The target was NADH dehydrogenase [ubiquinone] 1 alpha subcomplex assembly factor 3.

Target sequence: MQKEQHSEAVIYSYSPQGFNIDGNRVIGPCAVIPPAILQWNVGSFTDITIESLALFYMLEPRIEMLVLGTGGRVERIDAEAIAFLRKKGIAVEVQDTANACATFNFLSSERRIVAAGLIPPPISTALE

Starting nanobody: EVQLVESGGGVVQPGGSLRLSCAASGFTISSDAMAWYRQAAGIERELIASILQGGFALYVDSVKGRFTISRDNSENTMYLQMNSLRAEDTGLYYCARFKLFSSRPDYWGQGTLVTVSS

Co-folded model of the target and the binder:
Amino acid sequence: MQKEQHSEAVIYSYSPQGFNIDGNRVIGPCAVIPPAILQWNVGSFTDITIESLALFYMLEPRIEMLVLGTGGRVERIDAEAIAFLRKKGIAVEVQDTANACATFNFLSSERRIVAAGLIPPPISTALE
Amino acid sequence: EVQLVESGGGVVQPGGSLRLSCAASGFTISSDAMAWYRQAAGIERELIASILQGGFALYVDSVKGRFTISRDNSENTMYLQMNSLRAEDTGLYYCARFKLFSSRPDYWGQGTLVTVSS
Repeated sequence: MQKEQHSEAVIYSYSPQGFNIDGNRVIGPCAVIPPAILQWNVGSFTDITIESLALFYMLEPRIEMLVLGTGGRVERIDAEAIAFLRKKGIAVEVQDTANACATFNFLSSERRIVAAGLIPPPISTALE
Repeated sequence: EVQLVESGGGVVQPGGSLRLSCAASGFTISSDAMAWYRQAAGIERELIASILQGGFALYVDSVKGRFTISRDNSENTMYLQMNSLRAEDTGLYYCARFKLFSSRPDYWGQGTLVTVSS
């Protein structure tokens, strides 16, 4: 039996409206579970809770790492939610969205089992 | 046109096993998220398991550890392996194609009946 492989995904660009991931135009916040791209019902970093992270820790097989992009700047995430993920054996990186995209692309290119939760950055931090 | 055809339902004793199949046509099964729902008498359909495009699976707590969702891309078929079956697993089982920004599937099969009784 051939196992389903963790597929690559590349985040090509981001904007206040969303992302271009593997040539797909994604509007709003998203969860990237390569090659799947899902709507993520998280409007800001304050909406990141154990509940909104369920999508990531309920996956089978377990992901190795979750990269969270909190928008235009790195923001503090609920410590309980971070601790919960770590107890599940999931490494968590919390970064501003621009850095989160770069980190995700690197880890995905290294064939790591990585997912991302990304909030679009505001217009002042989008690439100029 | 998209079609989903379930099979493999039947009567089984508690503790038994059953394997459901969902044959897909009109699309490549690995291109979309797919799911199994079940409906007991008098109850709304409930999502029990899903499989994402990359092969990651999600399960509700009531079936986790007992049920395994999988697919065979060469046969364009999704499966649900059900082990340690219980009376409360009795119901009509549907496969569905789970779509986009919606929490609702856009296509359903006709259902296959699973009865768990002694």

Every structure and binding outcome described here was predicted by computation, and none was measured.

Trial 1 made the substitution F56Y in the binder's CDR2 (numbered sequentially along the chain), and the variant was predicted to bind more weakly than the start. F56 had rested among target residues I33, L59, P61, I63 and I113, whereas the tyrosine variant could not be placed reliably on the target. The added hydroxyl probably suited this nonpolar pocket poorly. The start remained the incumbent, the best design so far.

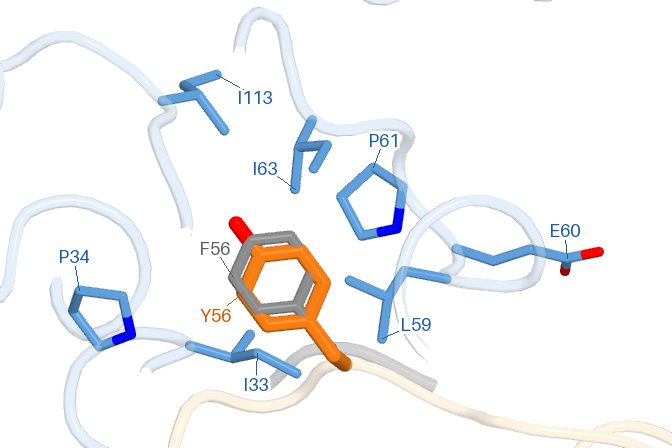
F56Y is shown near target I33, L59, P61, I63 and I113, with the old side chain gray, the new one orange and target residues blue. Only one of the repeated predictions is pictured each time, with dashes for its possible hydrogen bonds; the text follows the consensus of the predictions, so the two can differ.

Trial 2, L58M, also weakened predicted binding. The binder's leucine had lain against target M58 and L59, and with methionine no dependable complex emerged. Both residues are hydrophobic, so the patch may prefer a compact, branched side chain to a long, flexible one.

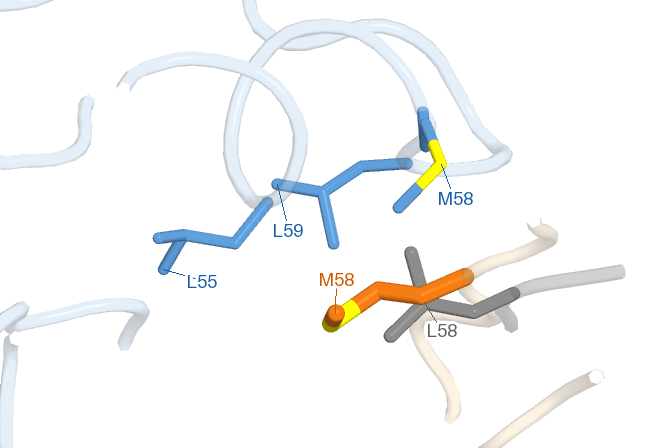
Binder substitution L58M is shown beside target L55, M58 and L59.

In trial 3, G55D/F56L was predicted to bind more weakly than the incumbent. Binder G55 had only grazed target E60, F56 had occupied the pocket, and the variant's placement was uncertain. Aspartate might have repelled E60, and leucine might have underfilled the pocket, but the trial could not separate these effects.

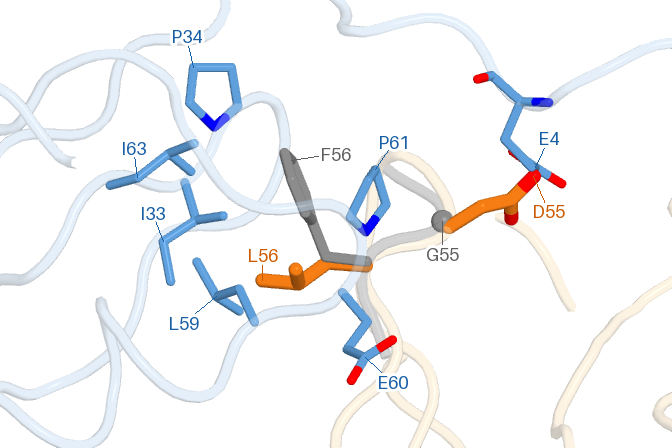
G55D/F56L is overlaid on the earlier design's pose, near target I33, L59, E60, P61 and I63.

Trial 4 combined M34L/F56W/A57T, was predicted to bind more tightly, and became the incumbent. W56 retained packing with target I33, L59, P61 and I63, though not I113, and added a hydrogen bond to the backbone of target P34. T57 kept alanine's main-chain hydrogen bond with target E60. Binder position 34 made no lasting contact before or after, and binder L52 lost touch with target I33. Tryptophan, a broad ring with an NH donor, was a plausible source of the gain, although it was not tested alone.

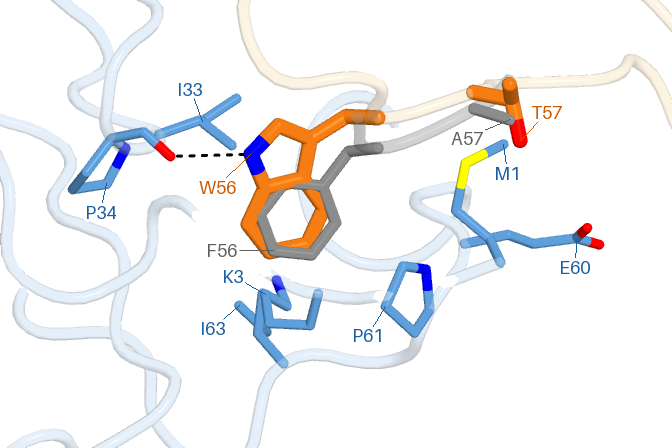
F56W and A57T are shown with target I33, P34, E60, P61 and I63.

With G54L/F101Y in trial 5, predicted binding became much weaker. Binder G54 had lightly touched target Q5 and P35, and F101 in CDR3 had packed against target V26 and I37. The variant had no well-defined binding mode. Leucine may have crowded the CDR2 turn, or the tyrosine hydroxyl may have been costly against a nonpolar surface.

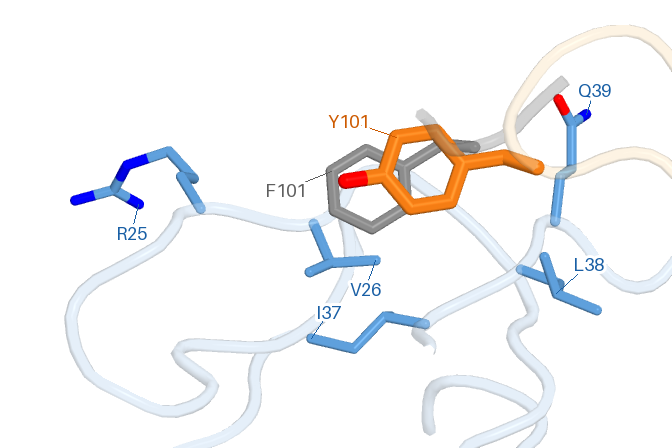
F101Y is shown beside target R25, V26, I37, L38 and Q39.

Trial 6 introduced A33Y/W56D/F101I, which was predicted to bind far more weakly. Binder A33 had merely brushed target L38, but W56 and F101 had both covered hydrophobic surface, and no convincing complex was modelled after the change. Exchanging tryptophan for a small, charged residue in a nonpolar pocket was a likely liability, though the other substitutions could have contributed.

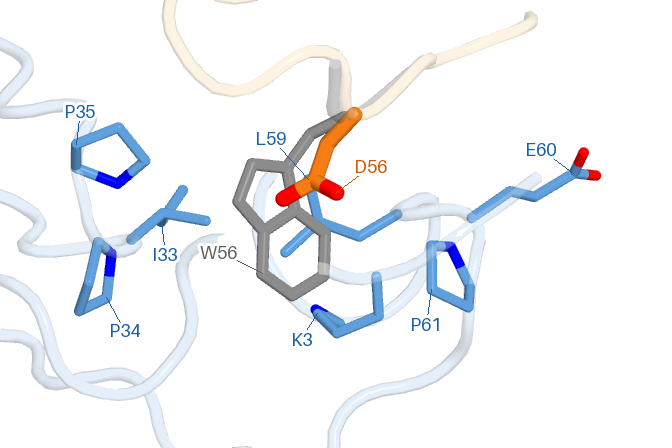
W56D is overlaid on the earlier design's pose, among target I33, P34, L59, E60 and P61.

L52F/L58Y, in trial 7, was likewise expected to bind much more weakly. Binder L52 had contacted target A36 and L38, while binder L58 had met target L55, M58 and L59. The variant could not be positioned with confidence, perhaps because one or both sites lacked room for a rigid aromatic ring.

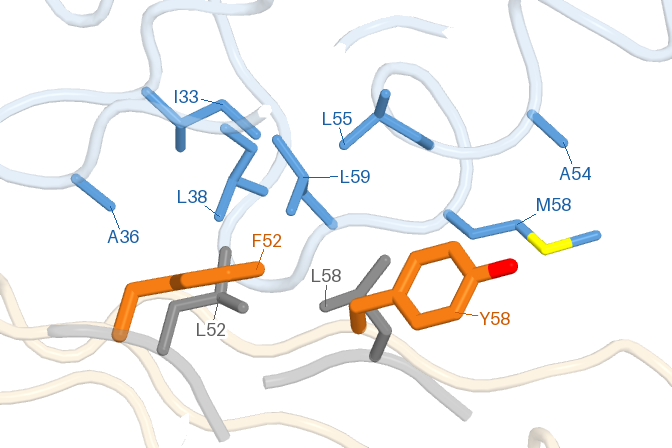
L52F/L58Y is shown with target A36, L38, L55, M58 and L59.

Trial 8, T57F, left predicted binding about the same, and the incumbent was kept. The hydrogen bond with target E60 survived, as it joined main-chain atoms and needed no particular side chain. Elsewhere, binder Y59 gained a backbone hydrogen bond with target M58 and binder D61 a salt bridge with target K88, while binder L52 and Q53 lost their packing against target A36. These shifts may have offset one another.

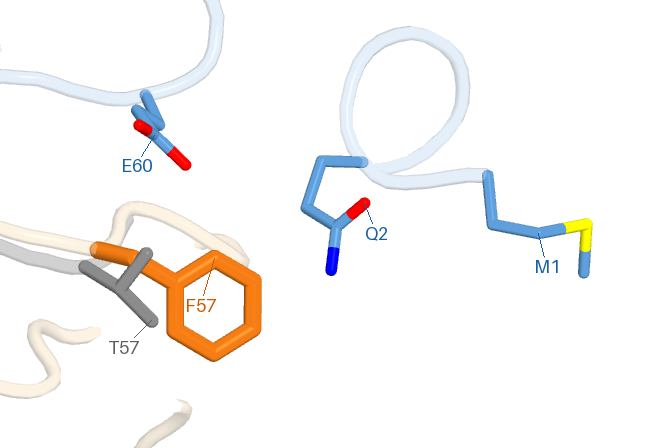
T57F is shown near target M1, Q2 and E60.

Trial 9 made the single CDR3 substitution S103L, and this variant was predicted to bind far more tightly. Serine had formed a backbone hydrogen bond to target Q39, whereas leucine packed against target L38. Binder F101 also gained contact with target N24 and a main-chain hydrogen bond with Q39, and binder T57 added a hydrogen bond to the backbone of target E60. Pairing the leucines probably buried nonpolar surface and helped seat CDR3 along the target strand. The variant became the incumbent.

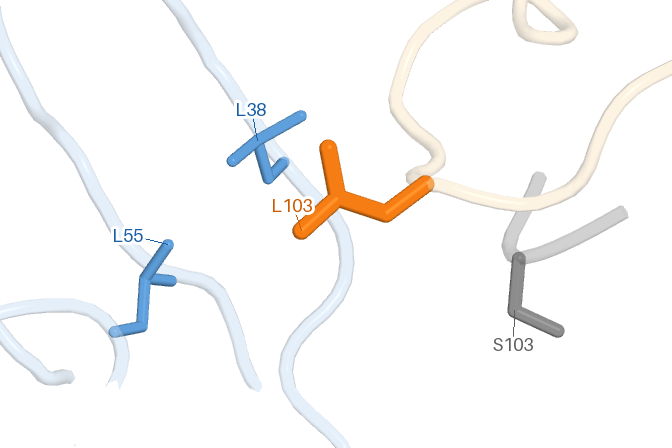
S103L is shown with target L38 and L55, the old binder overlaid on the new pose.

In trial 10, L52V/Q53L/L103M sharply weakened predicted binding. Binder L52 and Q53 had both leaned on target A36, and L103 on target L38, but the variant found no reliable arrangement. Valine shortened one side chain, leucine removed a polar amide, and methionine added flexibility. Any of these could have mattered.

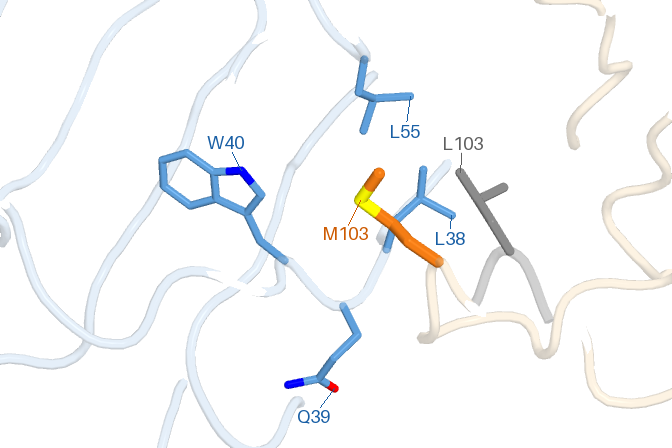
L103M is shown beside target L38, Q39, W40 and L55.

Trial 11 tested G54I alone, and the variant was predicted to bind far more weakly. The glycine had made only glancing contact with target P35, yet replacing it left the complex poorly defined. Together with trial 5, this suggested that the turn needed either the small size of glycine or its unusual backbone freedom.

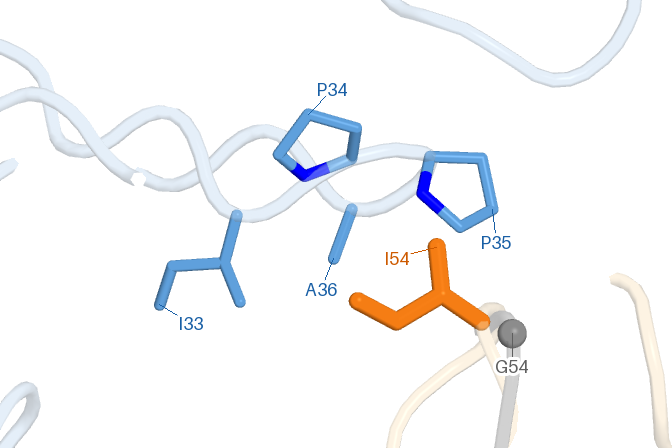
G54I is overlaid on the earlier design's pose, next to target I33, P34, P35 and A36.

Trial 12 paired L58I/S102T, gave tighter predicted binding, and supplied the next incumbent. Binder I58 stayed against target M58 and L59 but no longer reached L55. T102 lightly touched target L38 and Q39, where serine had brushed only L38, and binder T57 lost its additional hydrogen bond to target E60. These contacts did not explain the gain. Both new residues are beta-branched and might have steadied the local backbone.

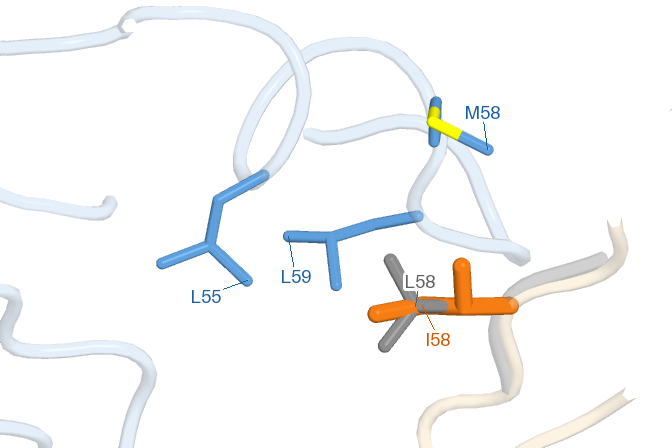
Binder substitution L58I is shown against target L55, M58 and L59.

Q53P/T57K, in trial 13, was predicted to bind much more weakly than the incumbent. P53 still met target A36 and K57 kept the main-chain bond with target E60, but binder W56 lost a hydrogen bond that it made in the incumbent to the backbone of target I33. Proline restricts the backbone and may have distorted the loop carrying W56, although lysine could not be excluded as a cause.

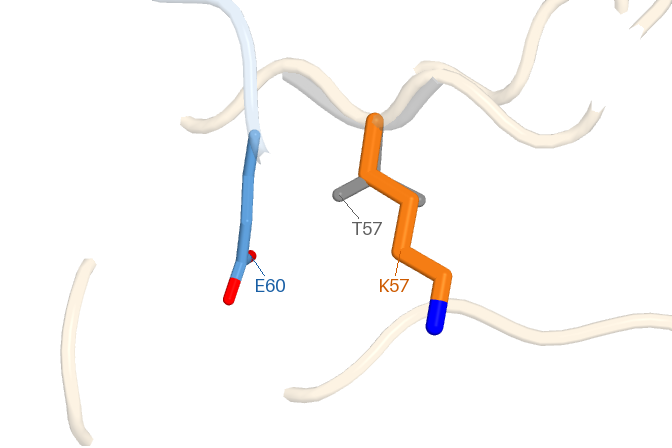
T57K is shown beside target E60.

Trial 14, L52M, led to weaker predicted binding. Methionine contacted target L38 in place of A36, and the effects spread. Binder W56 lost its hydrogen bond to target I33, framework residue K64 its salt bridge with target E60, and F101 its packing against target V26. The longer side chain may have nudged the whole binder out of register.

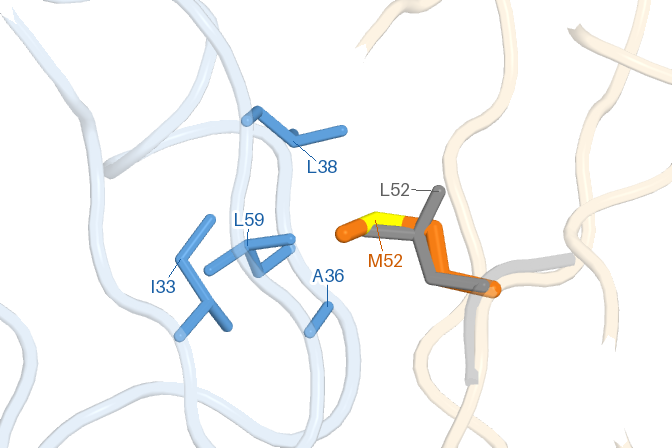
L52M is shown among target I33, A36, L38 and L59.

Trial 15 brought together Q53P/G55R/I58L and was predicted to bind far more weakly. Where glutamine had packed against target A36, P53 only skimmed P35 and A36. R55, like the glycine before it, made little contact, and binder L58 regained target L55. Leucine had served at position 58 in earlier incumbents, so proline or arginine seemed likelier to account for so large a loss.

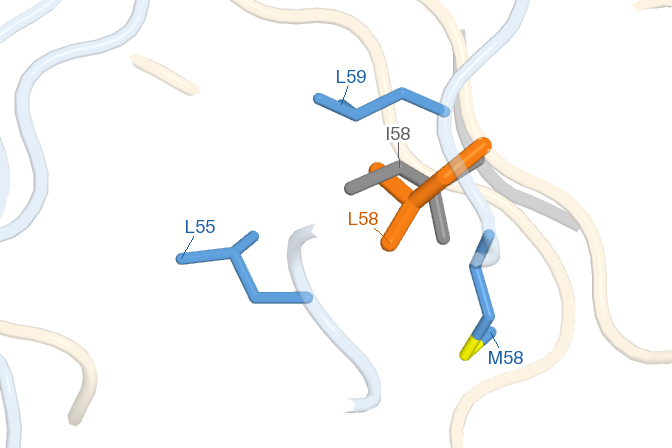
Binder substitution I58L is shown with target L55, M58 and L59.

In trial 16, Q53P/T57R was also expected to bind much more weakly. The substituted positions kept their contacts with target A36 and E60. However, binder L52 came away from target A36, W56 lost its hydrogen bond to target I33, and F101 left target N24. Every variant containing Q53P fared badly, which pointed to proline as a shared cause without isolating it.

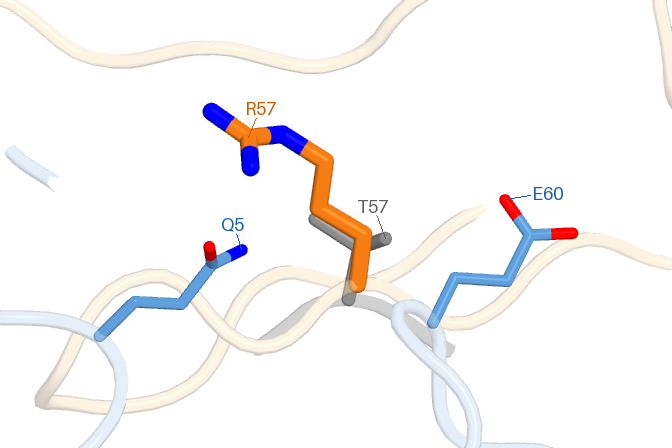
T57R is shown near target Q5 and E60.

The best design overall was the incumbent from trial 12. It carried M34L/F56W/A57T/L58I/S102T/S103L and was predicted to bind far more tightly than the start, in a confidently modelled complex.

Final sequence: EVQLVESGGGVVQPGGSLRLSCAASGFTISSDALAWYRQAAGIERELIASILQGGWTIYVDSVKGRFTISRDNSENTMYLQMNSLRAEDTGLYYCARFKLFTLRPDYWGQGTLVTVSS

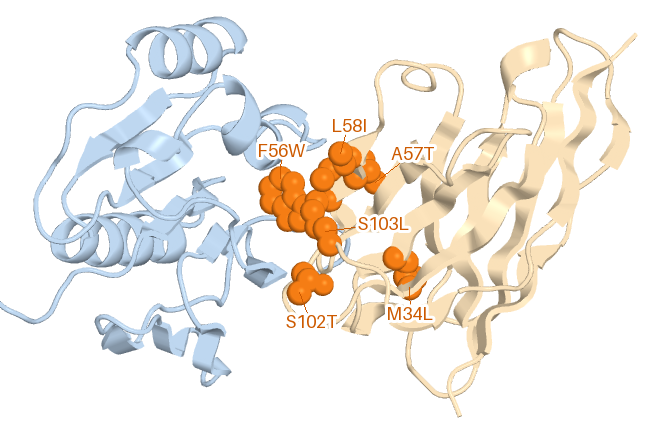
The whole final complex is shown with the target pale blue, the binder pale orange and the side chains that differ from the start as orange spheres.

Overall, the predictions favored a binder that covered the target's nonpolar surface with CDR2 and CDR3 and secured it with hydrogen bonds to the target backbone. In CDR2, the preferred designs placed tryptophan at position 56, in the pocket of target I33, L59, P61, I63 and I113. They had a branched aliphatic residue at 58 against target M58 and L59, and kept L52 and Q53 against target A36. Target E60 was held by the backbone of binder position 57, which accepted threonine or phenylalanine about equally, and by binder Y59 and K64. In CDR3, the predictions favored keeping F101 against target N24, V26 and I37, and placing leucine at 103 against target L38, the clearest gain from a single substitution.

The predictions disfavored a bulky residue in place of binder G54, tyrosine at 56, and methionine at 52 or 58. Proline at 53, leucine or aspartate at 56, and aromatic rings at 52 and 58 also looked best avoided, although each was seen only alongside other substitutions.